Target, an ImmA/IrrE family metallo-endopeptidase from Bacteroidales: MIRQELNITVKGKKWHVTAFYPVTRYHVNEIMHTLRDLGCDGYSLKRAYMNLSTGQVNNGLTFSNFFSRESVVVFAMSTSPEQYFNLIVHELHHLSVHVAVANGLDLEGEETCYINGDIAQMMFPTIKRLICDCHDKDIDVKLEKHAT

Starting minibinder, 94 residues: MALPPFAQPLSLSDGHLFVIYVPRFDGDFDPEDLLENVDGVLGVEVEEVEDDDGDYDRITVEVDPDAMSAAEFVELIQAVIELAQRHRRRRRRR

Structure prediction before any mutation:
Amino acid sequence: MIRQELNITVKGKKWHVTAFYPVTRYHVNEIMHTLRDLGCDGYSLKRAYMNLSTGQVNNGLTFSNFFSRESVVVFAMSTSPEQYFNLIVHELHHLSVHVAVANGLDLEGEETCYINGDIAQMMFPTIKRLICDCHDKDIDVKLEKHAT
Amino acid sequence: MALPPFAQPLSLSDGHLFVIYVPRFDGDFDPEDLLENVDGVLGVEVEEVEDDDGDYDRITVEVDPDAMSAAEFVELIQAVIELAQRHRRRRRRR
Repeated sequence: MIRQELNITVKGKKWHVTAFYPVTRYHVNEIMHTLRDLGCDGYSLKRAYMNLSTGQVNNGLTFSNFFSRESVVVFAMSTSPEQYFNLIVHELHHLSVHVAVANGLDLEGEETCYINGDIAQMMFPTIKRLICDCHDKDIDVKLEKHAT
Repeated sequence: MALPPFAQPLSLSDGHLFVIYVPRFDGDFDPEDLLENVDGVLGVEVEEVEDDDGDYDRITVEVDPDAMSAAEFVELIQAVIELAQRHRRRRRRR
């Protein structure tokens, strides 16, 4: 599991994002600790635990605290690189909606679109490694011939 | 912020949750009655919370993302905030 931390600027103020990927049922305790530290509590914490404990592939979670201006995004395992990319785009959409709502942005506006794209751009080096295991040898991307 | 800082959304594959804290009031404020009849609301959870500053109700609203658009979700959040602000003004200085 990779833990990545990044920051963006929205309306002149910092917004912090912690990303976990890929996540399995064995990573639940660390993620639950992070969620509690961000103020996730009560029923929300219970629902997050239930979601993370299933160990389901293609599963994700996005939590935000508007006061601290922080978010956690979680990406589970997937069955293929294409499915994993789909999951990432899906969860980044939730994250961008959270940030837009917290800052009073138009959900269909260009500023919201750039937030989504900026986060994706910062995550891309990690996403690329996770999708293309064969890419790490100073080398050609050889899709499919690197089944493991 | 455009929305109050006590907002805490949680997005899951099968639901969106939004959390708000309201000062506990022994009156006619019933968030379940107001919210559970809204199209796309899957459930409303109210939990009592004790804090050094007083007693609060933590209201969690769960919505179906397939039945409620992002714009409708924002409107629902704003409605819950308005109710909380009205409820807080009634309880101020308790």

The binder's first strand paired with the target strand around Thr62 and Ser64. On one side lay target Asp41, Tyr43 and Arg47; on the other, target His94, His98 and Val101. All structures and outcomes here were predictions, with no experimental measurements behind them. Mutations always refer to the binder, and the parent sequence means the best design at that point.

## Trial 1: Ala7Leu, Glu62Phe

Ala7 paired backbones with target Phe66, and Glu62 formed a salt bridge with target Arg47. Swapping in both mutations gave a weaker predicted binder. Leu7 kept alanine's contacts, while Phe62 lay against target Tyr43. The lost salt bridge was a plausible cause, though neither mutation was tested alone.

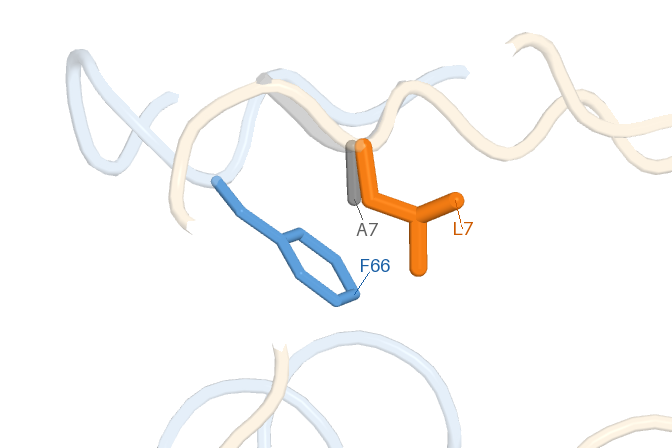
Ala7Leu beside target Phe66, with the old side chain gray, the new one orange and target residues blue. Here and below, any dashes link polar atoms that lie close in one sampled model; only those that persist from model to model count as bonds in the text.

## Trial 2: Ala70Ser

Ala70, in the second helix, grazed target Leu107. The mutation was predicted to be neutral. Serine only brushed target His93, Val97 and Leu107, probably too lightly to matter.

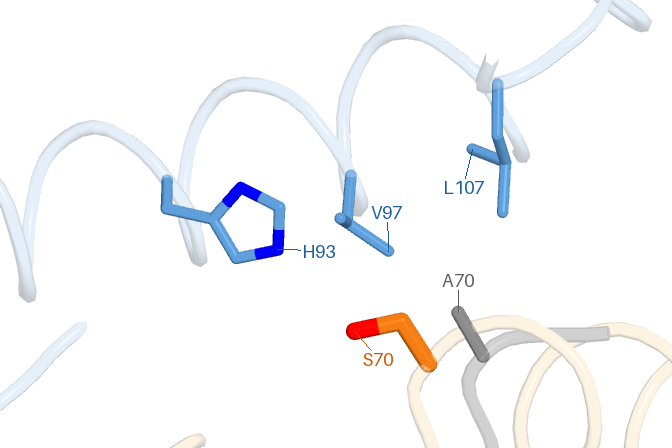
Ala70Ser with target His93, Val97 and Leu107.

## Trial 3: Ser13Ala, Arg58Lys

Ser13, in a loop, hydrogen-bonded to target Asn59, and Arg58, in the fourth strand, formed a salt bridge with target Asp41. Modelled engagement stayed about the same. Alanine lost the hydrogen bond, apparently a dispensable one, while lysine preserved the charge pair.

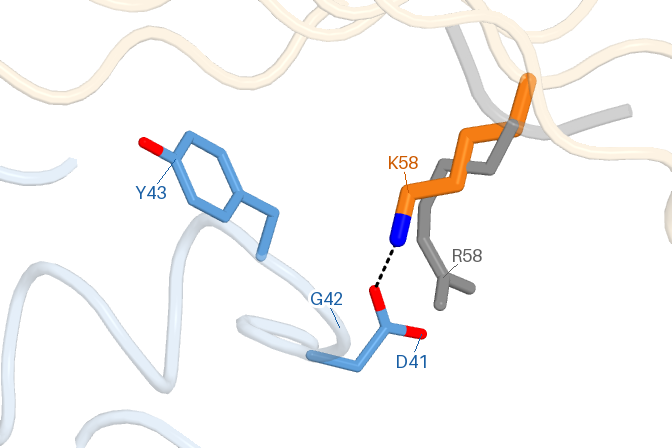
Arg58Lys with target Asp41, Gly42 and Tyr43.

## Trial 4: Pro5Asn, Ala70Gly

Pro5, in the N-terminal loop, packed and paired backbones with target Phe67; Ala70 skimmed target Leu107. In the model, the variant bound no better or worse. Asn5 had no stable contact and Gly70 remained peripheral, suggesting neither position contributed much.

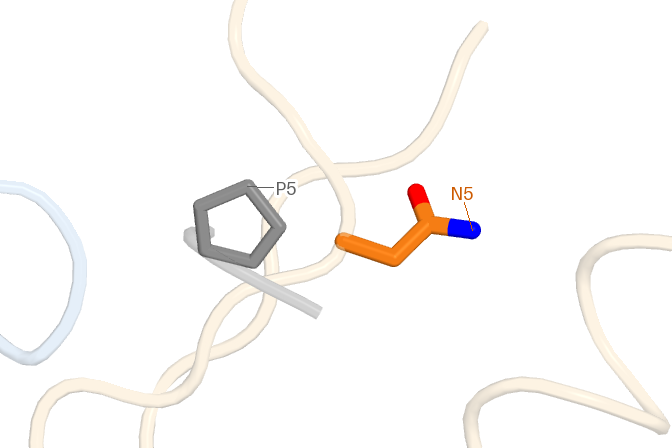
Pro5Asn, with the old binder overlaid on the new pose and no target residue near enough to show.

## Trial 5: Met1Ser, Pro5Ala

Both original residues rested on target Phe67. No real effect on affinity was predicted. Both replacements lost that contact, but binder Phe6 picked it up, perhaps compensating.

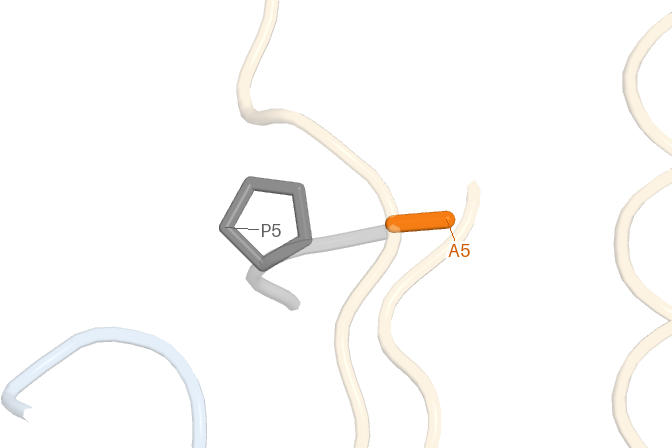
Pro5Ala, with the old binder overlaid on the new pose and no target residue within range.

## Trial 6: Pro9Met

Pro9, in the first strand, paired backbones with target Ser64 and packed against target Ser64, Phe66 and His98. The mutation was a large predicted improvement and entered the parent sequence. Methionine kept the pairing and the Phe66 and His98 contacts, and reached target Val101. A longer hydrophobic side chain probably filled this patch better, and removing proline may have eased the strand's geometry.

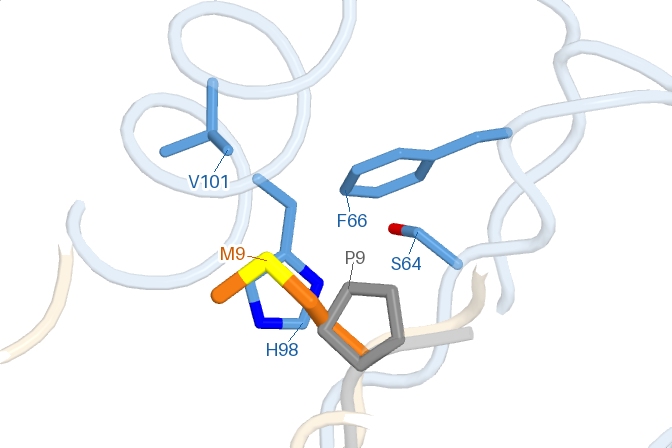
Pro9Met with target Ser64, Phe66, His98 and Val101.

## Trial 7: Leu10Ser, Leu12Glu

Leu10 packed against target Ser44, Leu61 and Phe63, and Leu12 against target Arg47, Asn51 and Leu61. Replacing both weakened predicted binding. Ser10 made only glancing contacts, while Glu12 hydrogen-bonded to Asn51 and still touched Leu61. Polar side chains likely covered this greasy surface poorly.

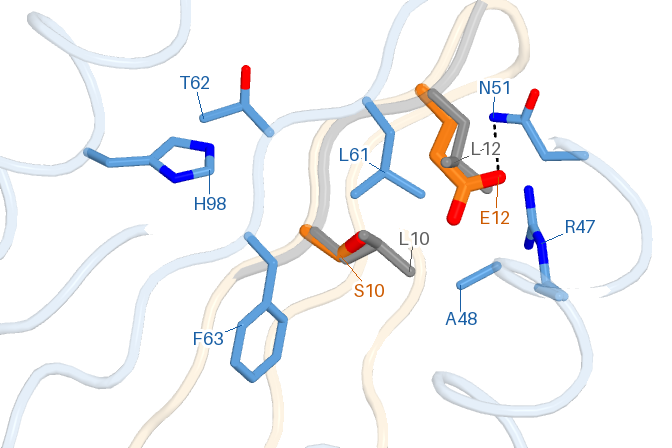
Leu10Ser and Leu12Glu with target residues including Arg47, Asn51, Leu61 and Phe63.

## Trial 8: Glu48Asp

Glu48, in the third strand, had no lasting target contact. Shortening it was predicted to be neutral. Aspartate kept the charge and likewise stayed off the interface.

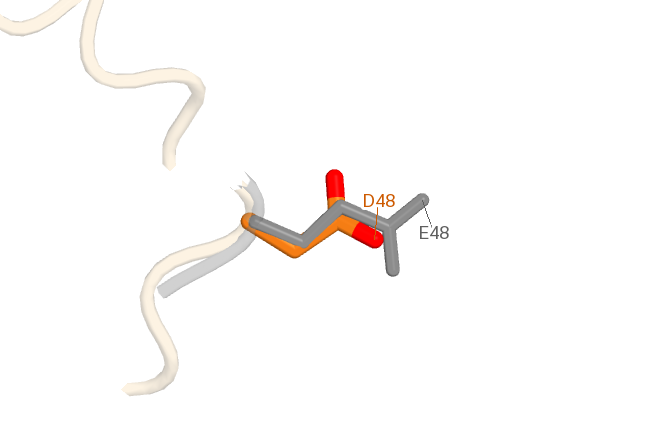
Glu48Asp, with no target residue close enough to draw.

## Trial 9: Gln8Lys, Leu12Glu

Gln8 hydrogen-bonded to the target Gly39 backbone and touched target Phe63 and Asn65; Leu12 lay against target Arg47, Asn51 and Leu61. Computed engagement waned. Lys8 added a salt bridge to target Asp41 and Glu12 one to Arg47, but the packing at position 12 disappeared. Both Leu12Glu variants fell behind, hinting that the leucine mattered, though neither isolated it.

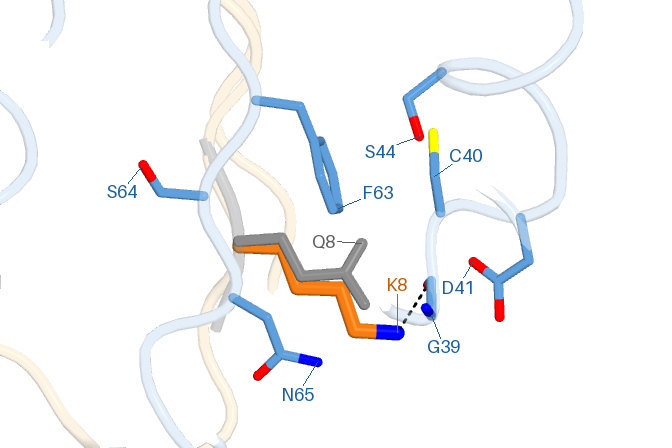
Gln8Lys with target residues including Gly39, Asp41, Phe63 and Asn65.

## Trial 10: Arg58Asn

Arg58 packed against target Asp41 and formed a salt bridge with it. In the model, this variant was far worse at binding. Asparagine offered Asp41 only a hydrogen bond. Since lysine had been tolerated, a long, positively charged side chain seemed to be the requirement.

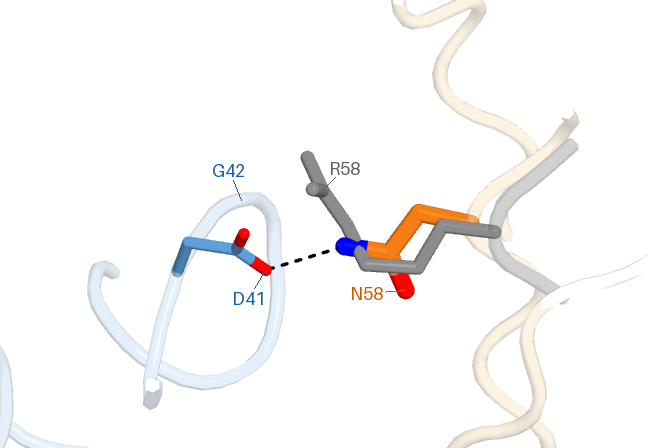
Arg58Asn with target Asp41 and Gly42.

## Trial 11: Pro4Arg, Leu17Arg

Pro4 grazed target Phe66, while Leu17, in the second strand, packed against target Tyr43, Ser44 and Arg47. The predicted effect on affinity was strongly detrimental. Arg4 merely brushed target Phe67, and Arg17 lost the packing and sat near Arg47. Repulsion there was the likelier cause, although the mutations came together.

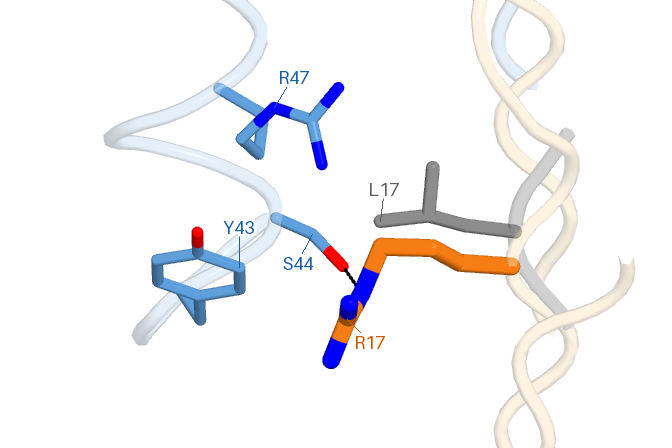
Leu17Arg with target Tyr43, Ser44 and Arg47.

## Trial 12: Leu10Tyr

Leu10 sat against target Ser44, Leu61 and Phe63. The mutation was a predicted step back from the parent sequence. Tyrosine hydrogen-bonded to Ser44 and reached target Cys40 but lost Leu61, and several other binder contacts slipped. The ring probably fitted less well than leucine.

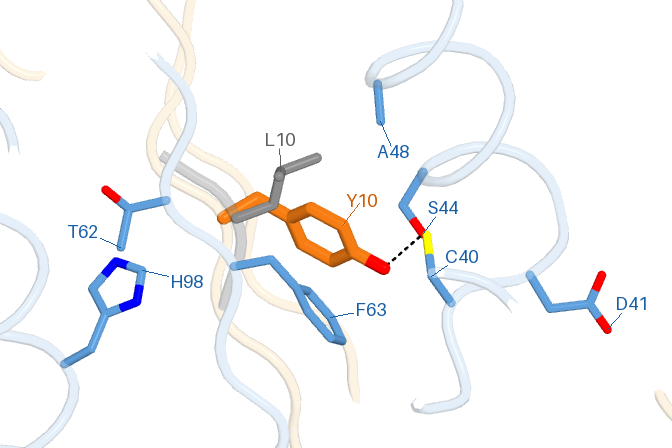
Leu10Tyr with target residues including Cys40, Ser44 and Phe63.

## Trial 13: Met9Leu

Met9 covered target Phe66, His98 and Val101. Swapping in leucine gave an equally good predicted binder, and methionine stayed. Leucine kept the backbone pairing, Phe66 and His98 but missed Val101, so that contact alone was unlikely to explain methionine's advantage over proline.

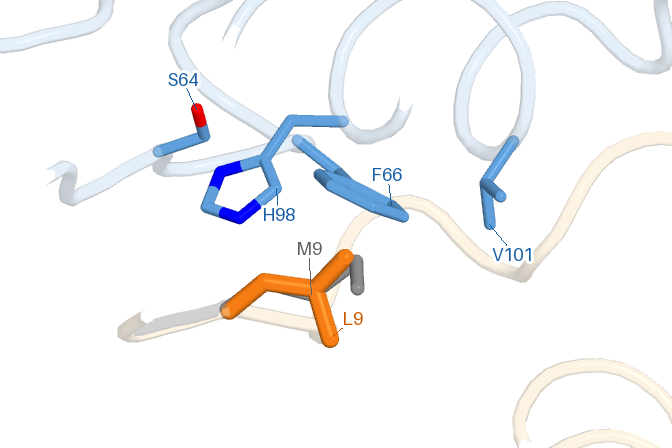
Met9Leu with target Ser64, Phe66, His98 and Val101.

## Trial 14: Ser13His, Arg58Lys

Ser13 now only skimmed target Asn51, Asn59 and Gly60, and Arg58 paired with target Asp41. Together the mutations were predicted to be beneficial, and both joined the parent sequence. Lys58 kept the salt bridge. His13 packed against target Asn59, Gly60 and His90 and hydrogen-bonded to target Glu91 and the Gly60 backbone. Arg58Lys had been neutral alongside Ser13Ala, so histidine's reach probably supplied the gain.

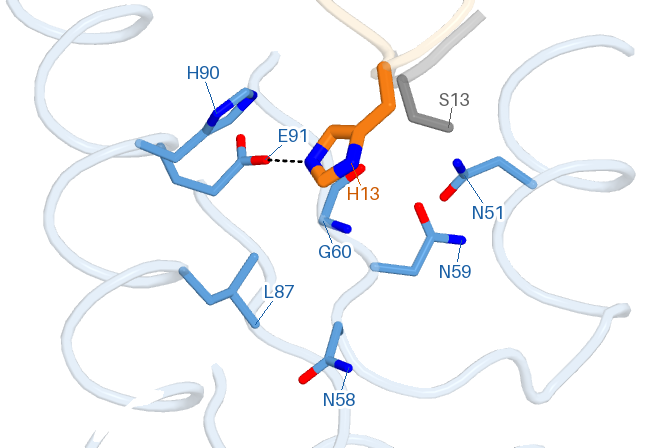
Ser13His with target residues including Asn59, Gly60, His90 and Glu91.

## Trial 15: Phe6Ile

Phe6, just before the first strand, rested on target Phe67. Modelled engagement declined. Isoleucine touched target Phe66 instead, and binder Phe18 lost target Phe66 and Val101. Other contacts formed, leaving the cause unclear, though an aromatic ring may have suited this spot better.

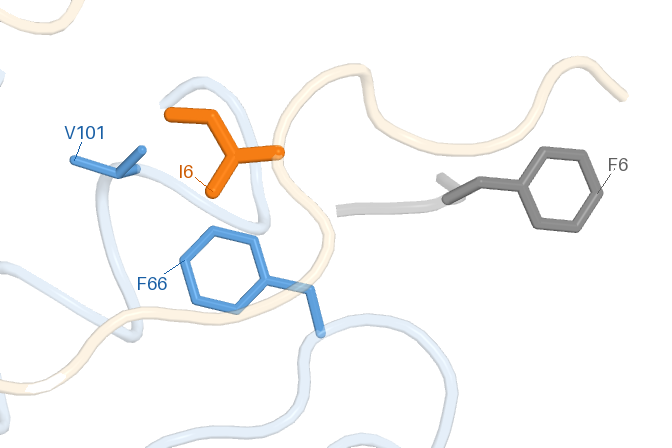
Phe6Ile with target Phe66 and Val101, the old binder overlaid on the new pose.

## Trial 16: Gly15Trp

Gly15, at the start of the second strand, lightly touched target Arg47. In the model, tryptophan left the binder much worse at binding. It packed on Arg47, but binder His13 lost target Asn59 and Gly60. The adjoining turn may have needed glycine's small size or backbone freedom.

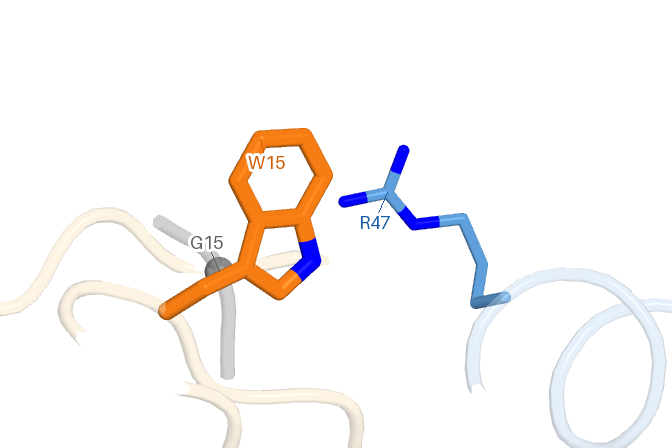
Gly15Trp beside target Arg47.

## Trial 17: Ala7Asn, Ala71Pro

Ala7 packed and paired backbones with target Phe66; Ala71, in the second helix, grazed target Leu107. The expected effect on affinity was detrimental. Asn7 kept the pairing but lost the packing, and Pro71 stayed peripheral. Either that loss or proline's disturbance of the helix could have been responsible.

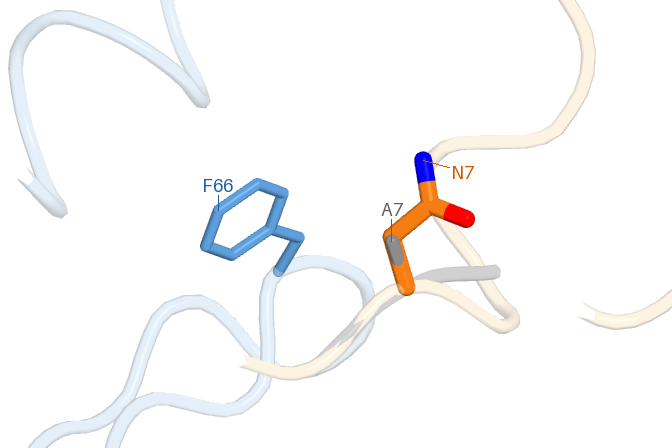
Ala7Asn beside target Phe66.

## Trial 18: Ala7Val, Gly43Phe

Ala7 lay against target Phe66, while binder Gly43, in the third strand, made no stable contact. The pair was a predicted improvement on the parent sequence and was kept. Val7 preserved alanine's contacts, and binder Phe43 packed against target Tyr43. Valine's preference for strands and the new aromatic contact were both plausible reasons, and could not be separated.

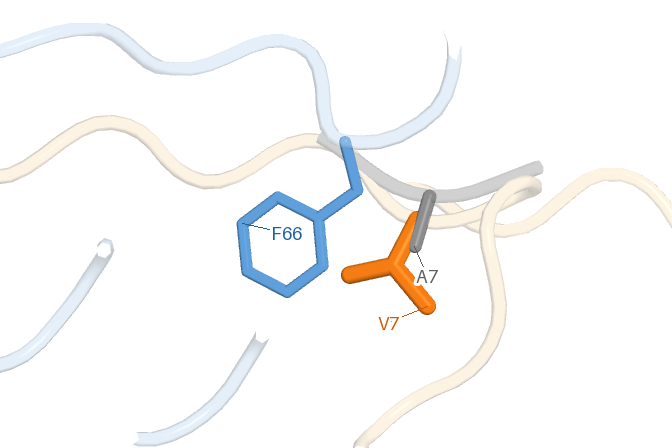
Ala7Val beside target Phe66.

## The resulting design

The best design carried Ala7Val, Pro9Met, Ser13His, Gly43Phe and Arg58Lys. It was predicted to bind far better than the start, with a confidently modelled interface.

Final sequence: MALPPFVQMLSLHDGHLFVIYVPRFDGDFDPEDLLENVDGVLFVEVEEVEDDDGDYDKITVEVDPDAMSAAEFVELIQAVIELAQRHRRRRRRR

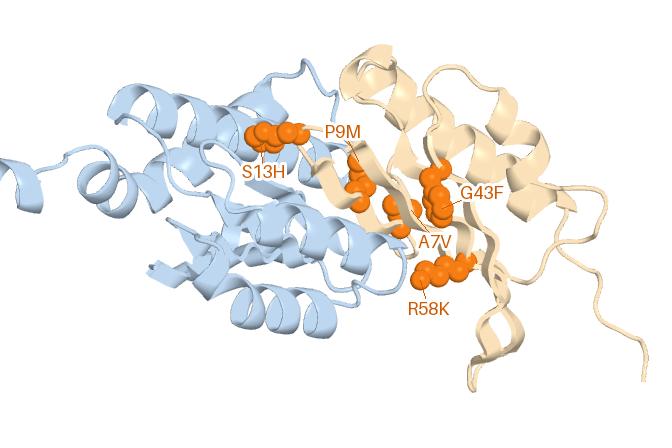
The final complex, with the target pale blue, the binder pale orange and side chains differing from the start as orange spheres.

The predictions favored a binder strand paired with target Thr62, Ser64 and Phe66 and lined with hydrophobic side chains: methionine or leucine at position 9 against target Phe66 and His98, and leucines at 10 and 12 around target Leu61. Beyond it, they favored histidine at 13 near target His90 and Glu91, and arginine or lysine at 58 opposite target Asp41.

With less certainty, since these came from paired mutations, they favored valine at 7, phenylalanine at 43 and leucine at 17 against target Tyr43, and glutamate at 62 opposite target Arg47. Binder positions 1, 5, 48 and 70 tolerated the changes tried.

The predictions argued against proline at 9, isoleucine for Phe6, tyrosine at 10, tryptophan for Gly15 and asparagine at 58. They also suggested avoiding a positive charge at 17 beside target Arg47, or trading the leucines' packing for polar contacts.